The starting design was a 125-residue nanobody (VHH) modelled against a bacterial BrnT family toxin.

Target sequence: MVYKGRQITFEEACSTFFDDYAVTIEDIGHYDEQRLLTTGMSKDFRLLTVVWVESNDTFRLITAFEPTKDQQRRYEYAKRNS

Starting design: QVQLQESGGGLVQAGGSLRLSCAASGHTKSFRIMGWFRQAPGKEREFVGAIFISDGSPSYADSVKDRFTISRDNAKNTVYLEMNNLKPEDTAVYYCAAIKALERTGNSITVKIYWGQGTQVTVSS

Here is the predicted structure of the unmutated complex.
């Protein structure tokens, strides 16, 4: 997966969870599982949205991509009001 | 079984230094990230820093960026947190964490986060 000319690695996607300002919401889609969307700053200093599912003592990273405008605004609002 | 054991915590005067160690045992070959979190009384656990196994690069929370250093000894599966110029607000229980990749299906990867028991760091003024 390429974002702004760079591939998004598994480790970079995971690094978004280390951002204290990361915002997680439920992905309102018609899935058989409850997917979550986390928008956060990566270790490479770019904002990413990561799709994941929590299951028992594990979780599954599905994909990562450039945040939508709404996701970016939600992140910036939460960071400003933290 | 994967186990993480922290050591090196203690009481130190403000401006002082401490070095925390986190020794990992068990099936550690698929670790992708190792790092440190901390939790002060009455607060949420927060990220401190991590090291990324694939390229050895570190990442730090802004509050500690110029004062803390993460390093790793690959031969011993041990991660260190060198804490310098400690401040009273650094007082917390410090937890080691490791992210292990379990399986891959297409672009999807199942992971597990392992946590240590924690080691107390107390910085007196």
């Amino acid at each position: 997966m390429v974002y702004k000319g760079r591939q998004i690695t598994f480790e970079e996607a995971c690094s978004t969870f280390f951002d204290d300002y990361a915002v997680t919401i439920e992905d309102i889609g018609h899935y058989d599982e409850q997917r979550l969307l986390t928008t956060g700053m990566s270790k490479d200093f770019r904002l990413l949205t990561v799709v994941w599912v929590e299951s028992n003592d594990t979780f599954r990273l599905i994909t990562a991509f450039e945040p939508t405008k709404d996701q970016q605004r939600r992140y910036e609002y939460a960071k400003r009001n933290s | 079984q994967v186990q993480l054991q922290e050591s090196g915590g203690g009481l130190v005067q403000a401006g002082g230094s401490l070095r925390l160690s986190c020794a990992a045992s068990g099936h550690t070959k698929s670790f992708r990230i190792m790092g440190w979190f901390r939790q002060a009384p009455g607060k949420e656990r927060e990220f401190v820093g991590a090291i990324f196994i694939s390229d050895g690069s570190p990442s730090y929370a802004d509050s500690v960026k110029d004062r803390f250093t993460i390093s790793r000894d690959n031969a011993k599966n041990t991660v260190y947190l060198e804490m310098n110029n400690l401040k009273p607000e650094d007082t917390a229980v410090y937890y080691c964490a490791a992210i292990k990749a379990l399986e891959r299906t297409g672009n999807s990867i199942t992971v597990k986060i392992y946590w240590g028991q924690g080691t107390q760091v107390t910085v007196s003024s």

Residues are numbered sequentially along each chain, not by an antibody scheme, and belong to the binder unless marked as the target's. CDR3 paired with a target strand through backbone hydrogen bonds, I109 to target L61 and V111 to target F59. I33, F37, F47, A50, F52 and I99 surrounded target F18, while R32, D55 and K112 formed salt bridges with target E11, K43 and D57, respectively. All structures and binding outcomes here were computed, not measured.

After F52D, I109L and T110E, predicted affinity was lower. In CDR2, F52 had covered target E11, S15, F18 and K43; aspartate kept only E11, probably unfavorably given their like charges. In CDR3, L109 retained the backbone bond and E110 gained a hydrogen bond to target T58, but the pose shifted and I33, F47 and A50 left target F18.

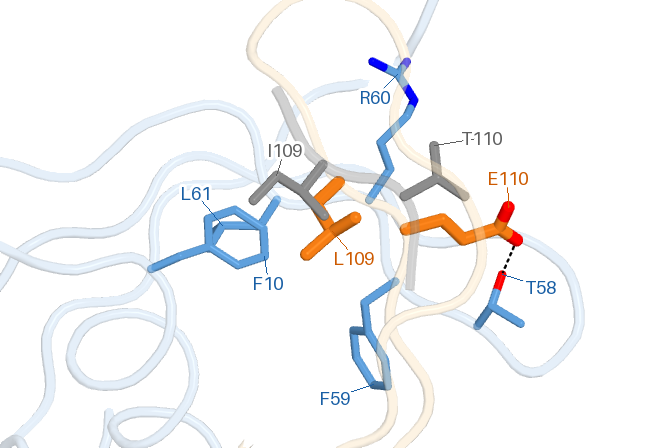
I109L and T110E near target F10 and T58 to L61, with old side chains gray, new ones orange and target residues blue. Throughout, dashed lines are the polar contacts of just the one model drawn; the text follows the consensus of the predictions, so the two can differ.

I33T with N107Y produced far weaker predicted binding, and the binder could not be placed reliably. I33 in CDR1 had rested against target F18, whereas N107 in CDR3 only grazed target L61 and I62. Either lost hydrophobic contact or added bulk could have been responsible.

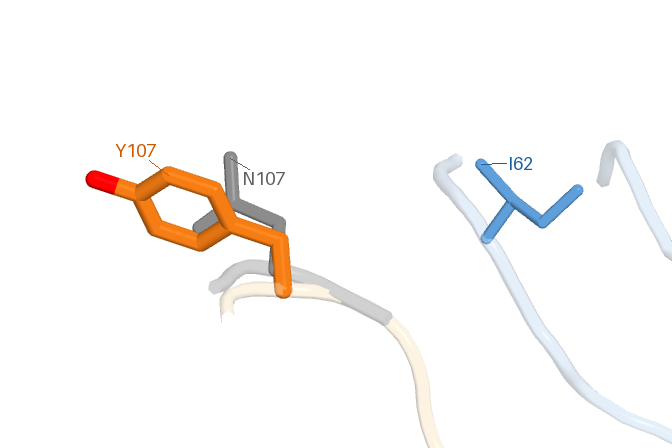
N107Y beside target I62.

In the S57A and I113S variant, predicted recognition was poorer than in the starting design. Position 57 in CDR2 lost its faint contact with target K43. I113 in CDR3 had lain against target F59; serine instead hydrogen-bonded to target D20 in a different pose, suggesting that the hydrophobic side chain had helped seat the loop.

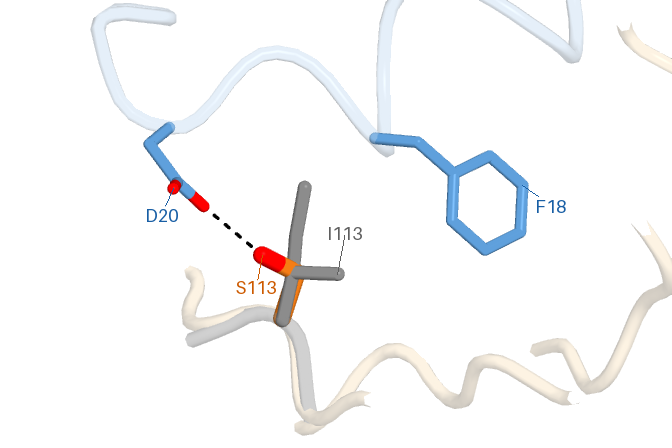
I113S near target F18 and D20, with the old binder laid onto the new pose.

Carrying R104E and S108Q in CDR3, the binder was predicted to attach more firmly, and this became the working design. The longer glutamine kept serine's contact with target I62 and added a hydrogen bond to target R60, a plausible source of the gain. Position 104 made no persistent contact with either charge, and S54 lost its hydrogen bonds to target E11.

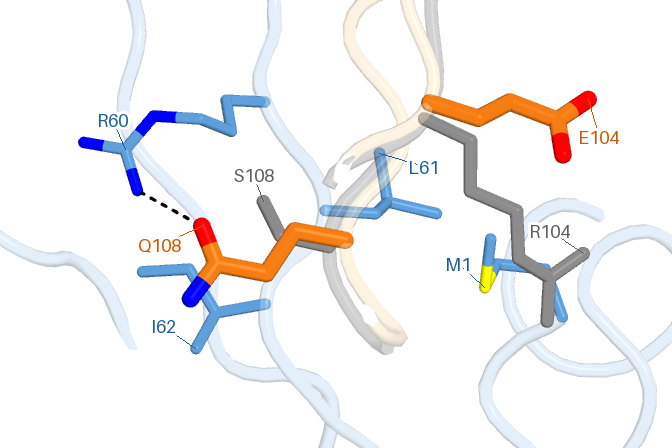
S108Q and R104E with target M1, R60, L61 and I62.

After N107E and I109L, modelled affinity fell. Position 107 remained peripheral, and leucine kept both the contact with target F10 and the backbone bond. Although other contacts formed, R32 and V111 lost target F10, hinting at a poorer fit around that ring.

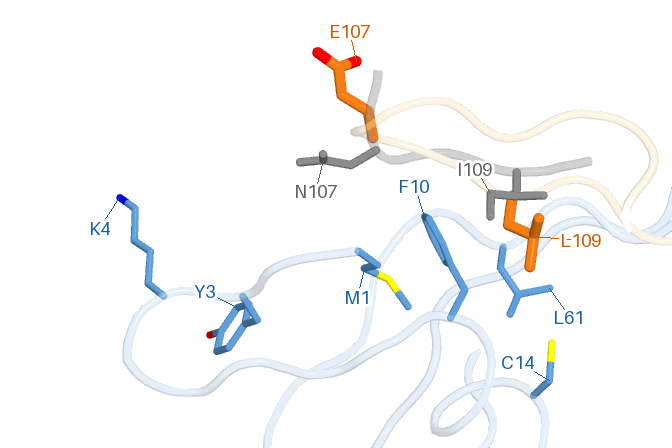
I109L and N107E with target residues including F10 and L61.

S30N, F52Y and V111A together produced tighter predicted binding and were carried forward. Position 30 in CDR1 stayed off the interface. Tyrosine kept an aromatic ring against target E11, S15 and K43, a polar patch that may suit its hydroxyl, though it lost target F18. The smaller A111 preserved the backbone bond and the contacts with target F10 and F59, while I99 gained target F10.

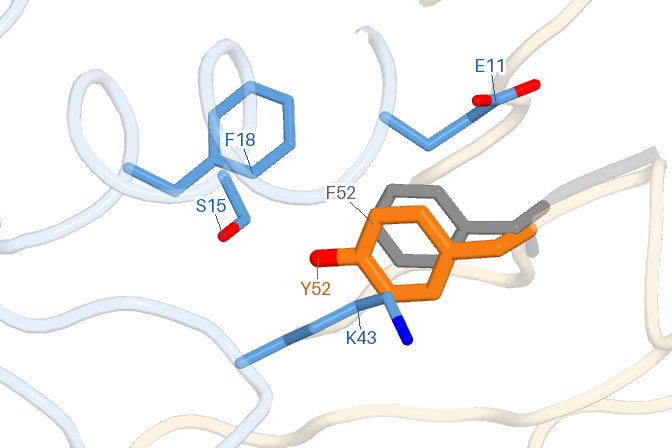
F52Y among target E11, S15, F18 and K43.

In the R32L, E104Q and N107D variant, predicted recognition about equalled that of the working design, which was retained. Leucine in CDR1 gave up arginine's contact with target F10 and salt bridge to target E11. Q104 reached target F10, perhaps compensating, while D107 stayed marginal.

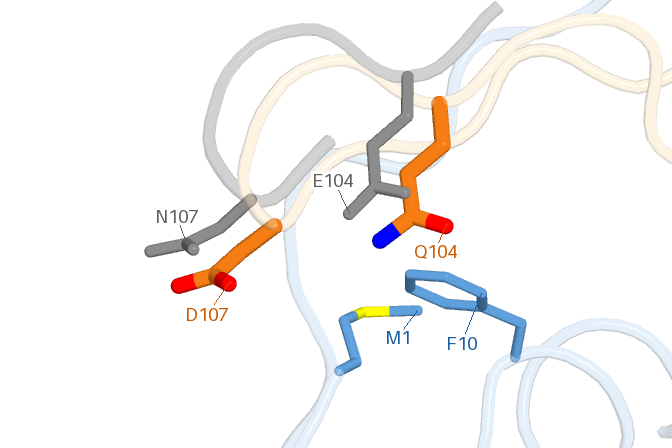
N107D and E104Q with target M1 and F10.

Carrying Q108F and I109F, the binder was expected to attach less firmly. F108 lay against target R60 and I62, but its ring could not supply glutamine's hydrogen bond. F109 reproduced isoleucine's contacts, so the extra aromatic bulk brought no evident benefit.

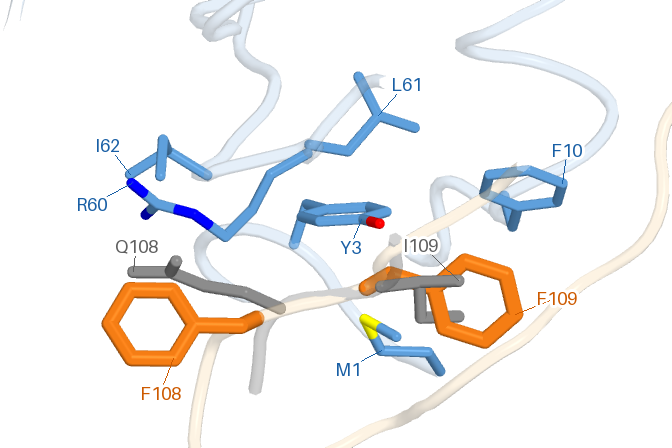
I109F and Q108F with target residues including F10, R60 and I62.

After R32K, I99P and T110N, predicted affinity was far lower, and no dependable pose emerged. R32 had bridged to target E11, T110 had been marginal, and I99 had touched target F10, C14, F18 and F59. Proline may have disrupted that hydrophobic cluster and the base of CDR3, though it was not tested alone.

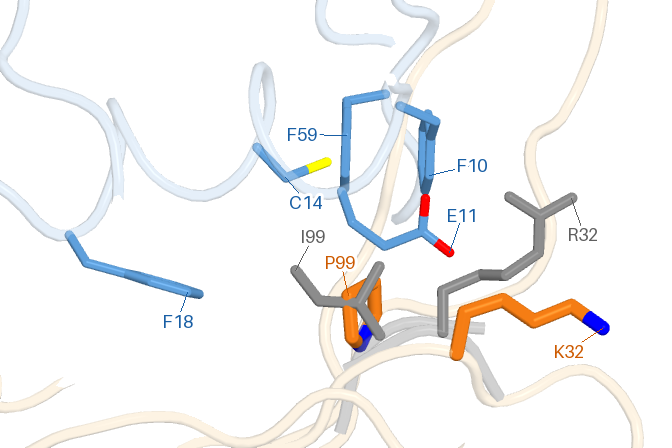
R32K and I99P near target F10, E11, C14, F18 and F59, with the variant laid onto the earlier pose.

Y52S, S59V and T110N produced weaker computed binding. Serine only brushed target E11 and K43, which tyrosine had covered along with target S15. New contacts from V59 in CDR2 to target K43, and from N110 to target R60, apparently did not make up for the missing ring.

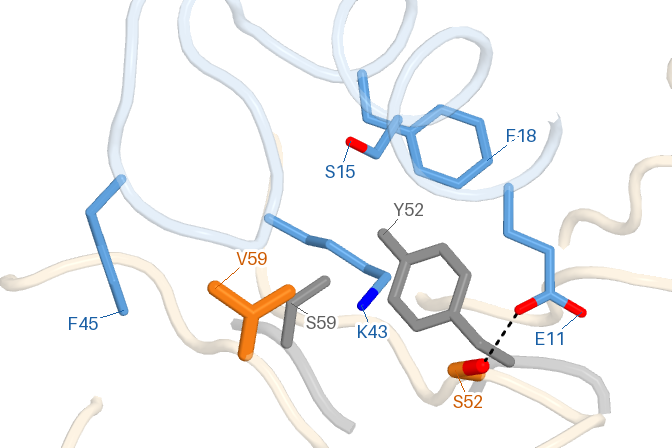
Y52S and S59V with target E11, S15, F18, K43 and F45.

In the F31I, I53G and N107D variant, predicted recognition improved, making it the new working design. Position 31 in CDR1 stayed off the target, G53 in CDR2 just reached target E11, and D107 remained peripheral. The benefit may have been indirect: Y52 regained target F18 and S57 hydrogen-bonded to target K43, perhaps because glycine let CDR2 settle. R32 lost its salt bridge.

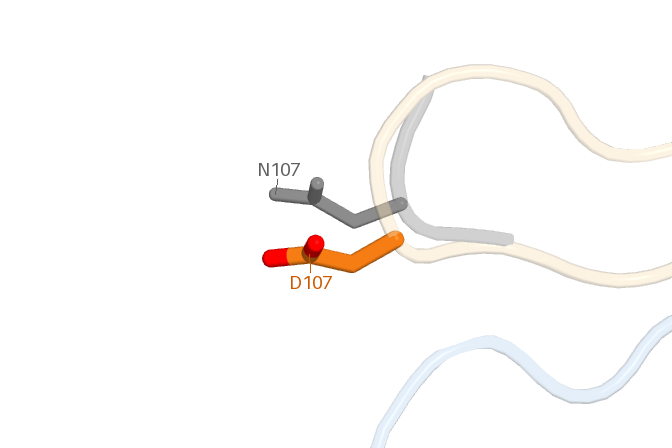
N107D, with no target residue close enough to be drawn.

Carrying D107T, Q108T and I109L, the binder was predicted to hold less firmly. Contacts at 107 and 109 were unchanged. The shorter T108 still touched target R60 and I62 but lacked the hydrogen bond, and S57 lost its bond to target K43; either loss could have contributed.

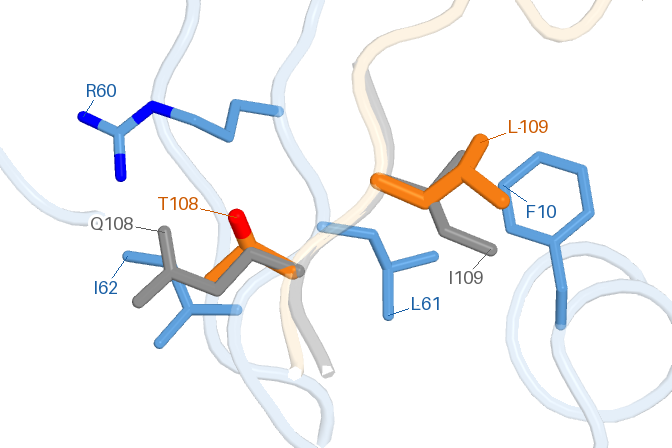
I109L and Q108T with target F10, R60, L61 and I62.

After R32Y, L102R and I109V, modelled affinity dropped sharply. Y32 kept target F10 and E11, position 102 in CDR3 still only skimmed target T58, and V109 kept its backbone bond while adding target M1. These local contacts did not explain so large a drop, although D55 and S57 both lost their bonds to target K43.

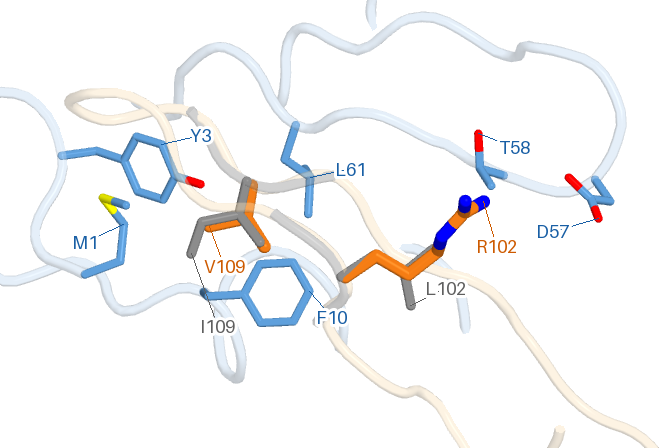
I109V and L102R with target residues including M1, F10, T58 and L61.

D107R with T110L left predicted binding essentially unaltered, and neither mutation was kept. Position 107 stayed at the rim despite its charge reversal, suggesting that charge mattered little there. L110 made closer contact with target R60 than threonine had, without apparent gain.

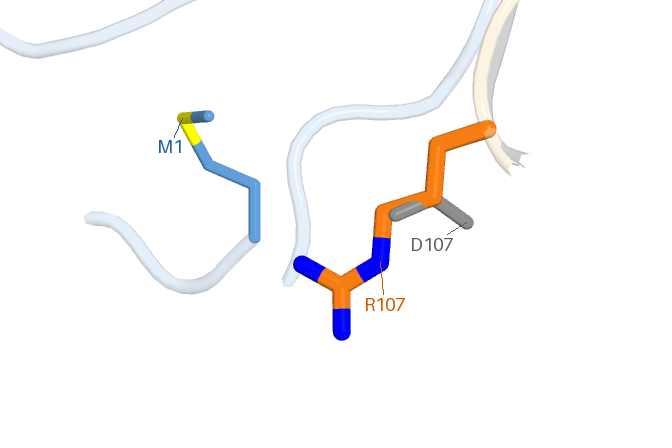
D107R beside target M1.

In the A50Y and A111L variant, predicted recognition was far poorer than in the working design. Y50 in CDR2 pressed against target F18 and K43, where alanine had only grazed F18. L111 kept the backbone bond but exchanged target F10 for L61. R32 lost target F10 and E11, and Y52 lost target F18, consistent with one or both larger side chains crowding the interface.

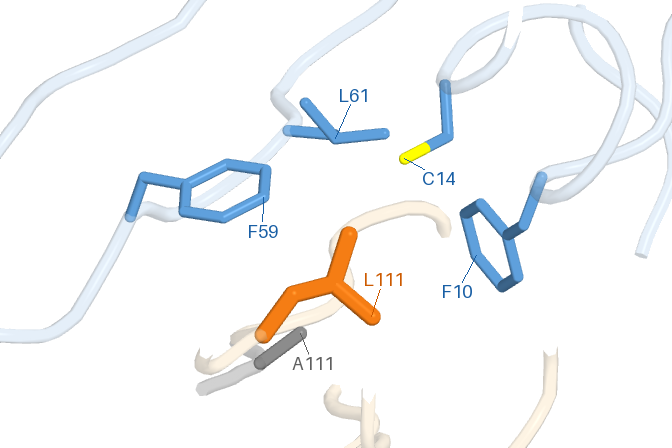
A111L among target F10, C14, F59 and L61.

Carrying R32L, S54Y and S59E, the binder was expected to attach more weakly. L32 lost close contact with target F10 and E11, Y54 in CDR2 lost serine's contact with target E11, and E59 only neared target K43. Y52 also left target F18, and the D55 salt bridge broke. Because R32L had appeared earlier without a net penalty, the CDR2 mutations were the likelier cause.

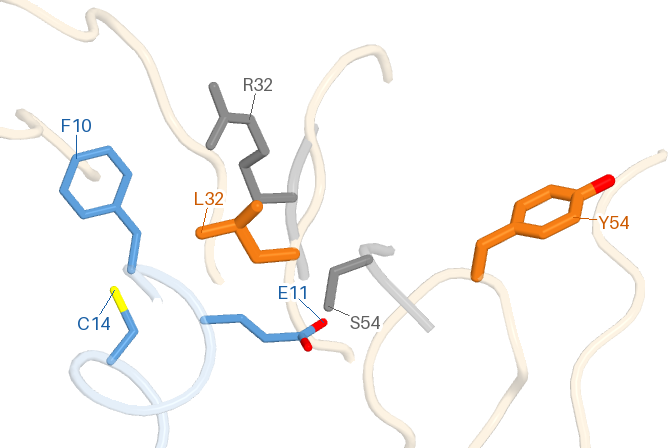
R32L and S54Y near target F10, E11 and C14.

The best design overall combined S30N, F31I, F52Y, I53G, R104E, N107D, S108Q and V111A. It was predicted to bind far better than the starting design, with a confidently modelled interface.

Final design: QVQLQESGGGLVQAGGSLRLSCAASGHTKNIRIMGWFRQAPGKEREFVGAIYGSDGSPSYADSVKDRFTISRDNAKNTVYLEMNNLKPEDTAVYYCAAIKALEETGDQITAKIYWGQGTQVTVSS

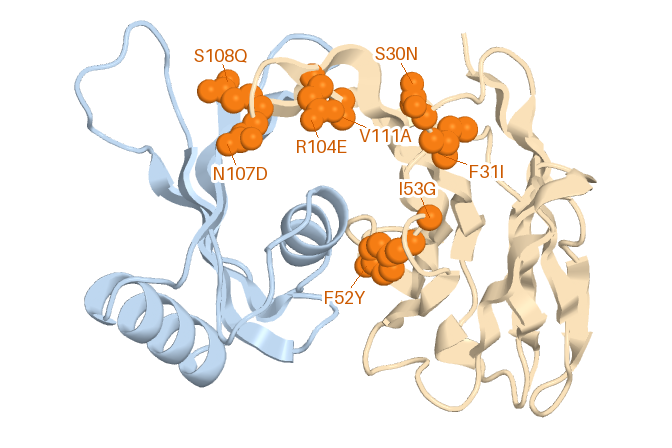
The final complex, with the target pale blue, the binder pale orange and the changed side chains as orange spheres.

Although no mutation was tested alone, the predictions favored hydrophobic cover of target F10, F18 and F59 by I33, F37, F47, I99, I109 and I113, with CDR3 backbone pairing at 109 and 111. They favored an aromatic ring at 52, small side chains at 50 and 111, and isoleucine at 109, where every replacement occurred in a poorer design. The preferred polar partners were Q108 for target R60, D55 and S57 for target K43, and K112 for target D57, whereas the R32 salt bridge appeared dispensable and position 107 tolerated either charge. The predictions argued against small polar residues at 33, 52 or 113, proline at 99, added bulk at 50 and 111, and loss of the hydrogen bond at 108.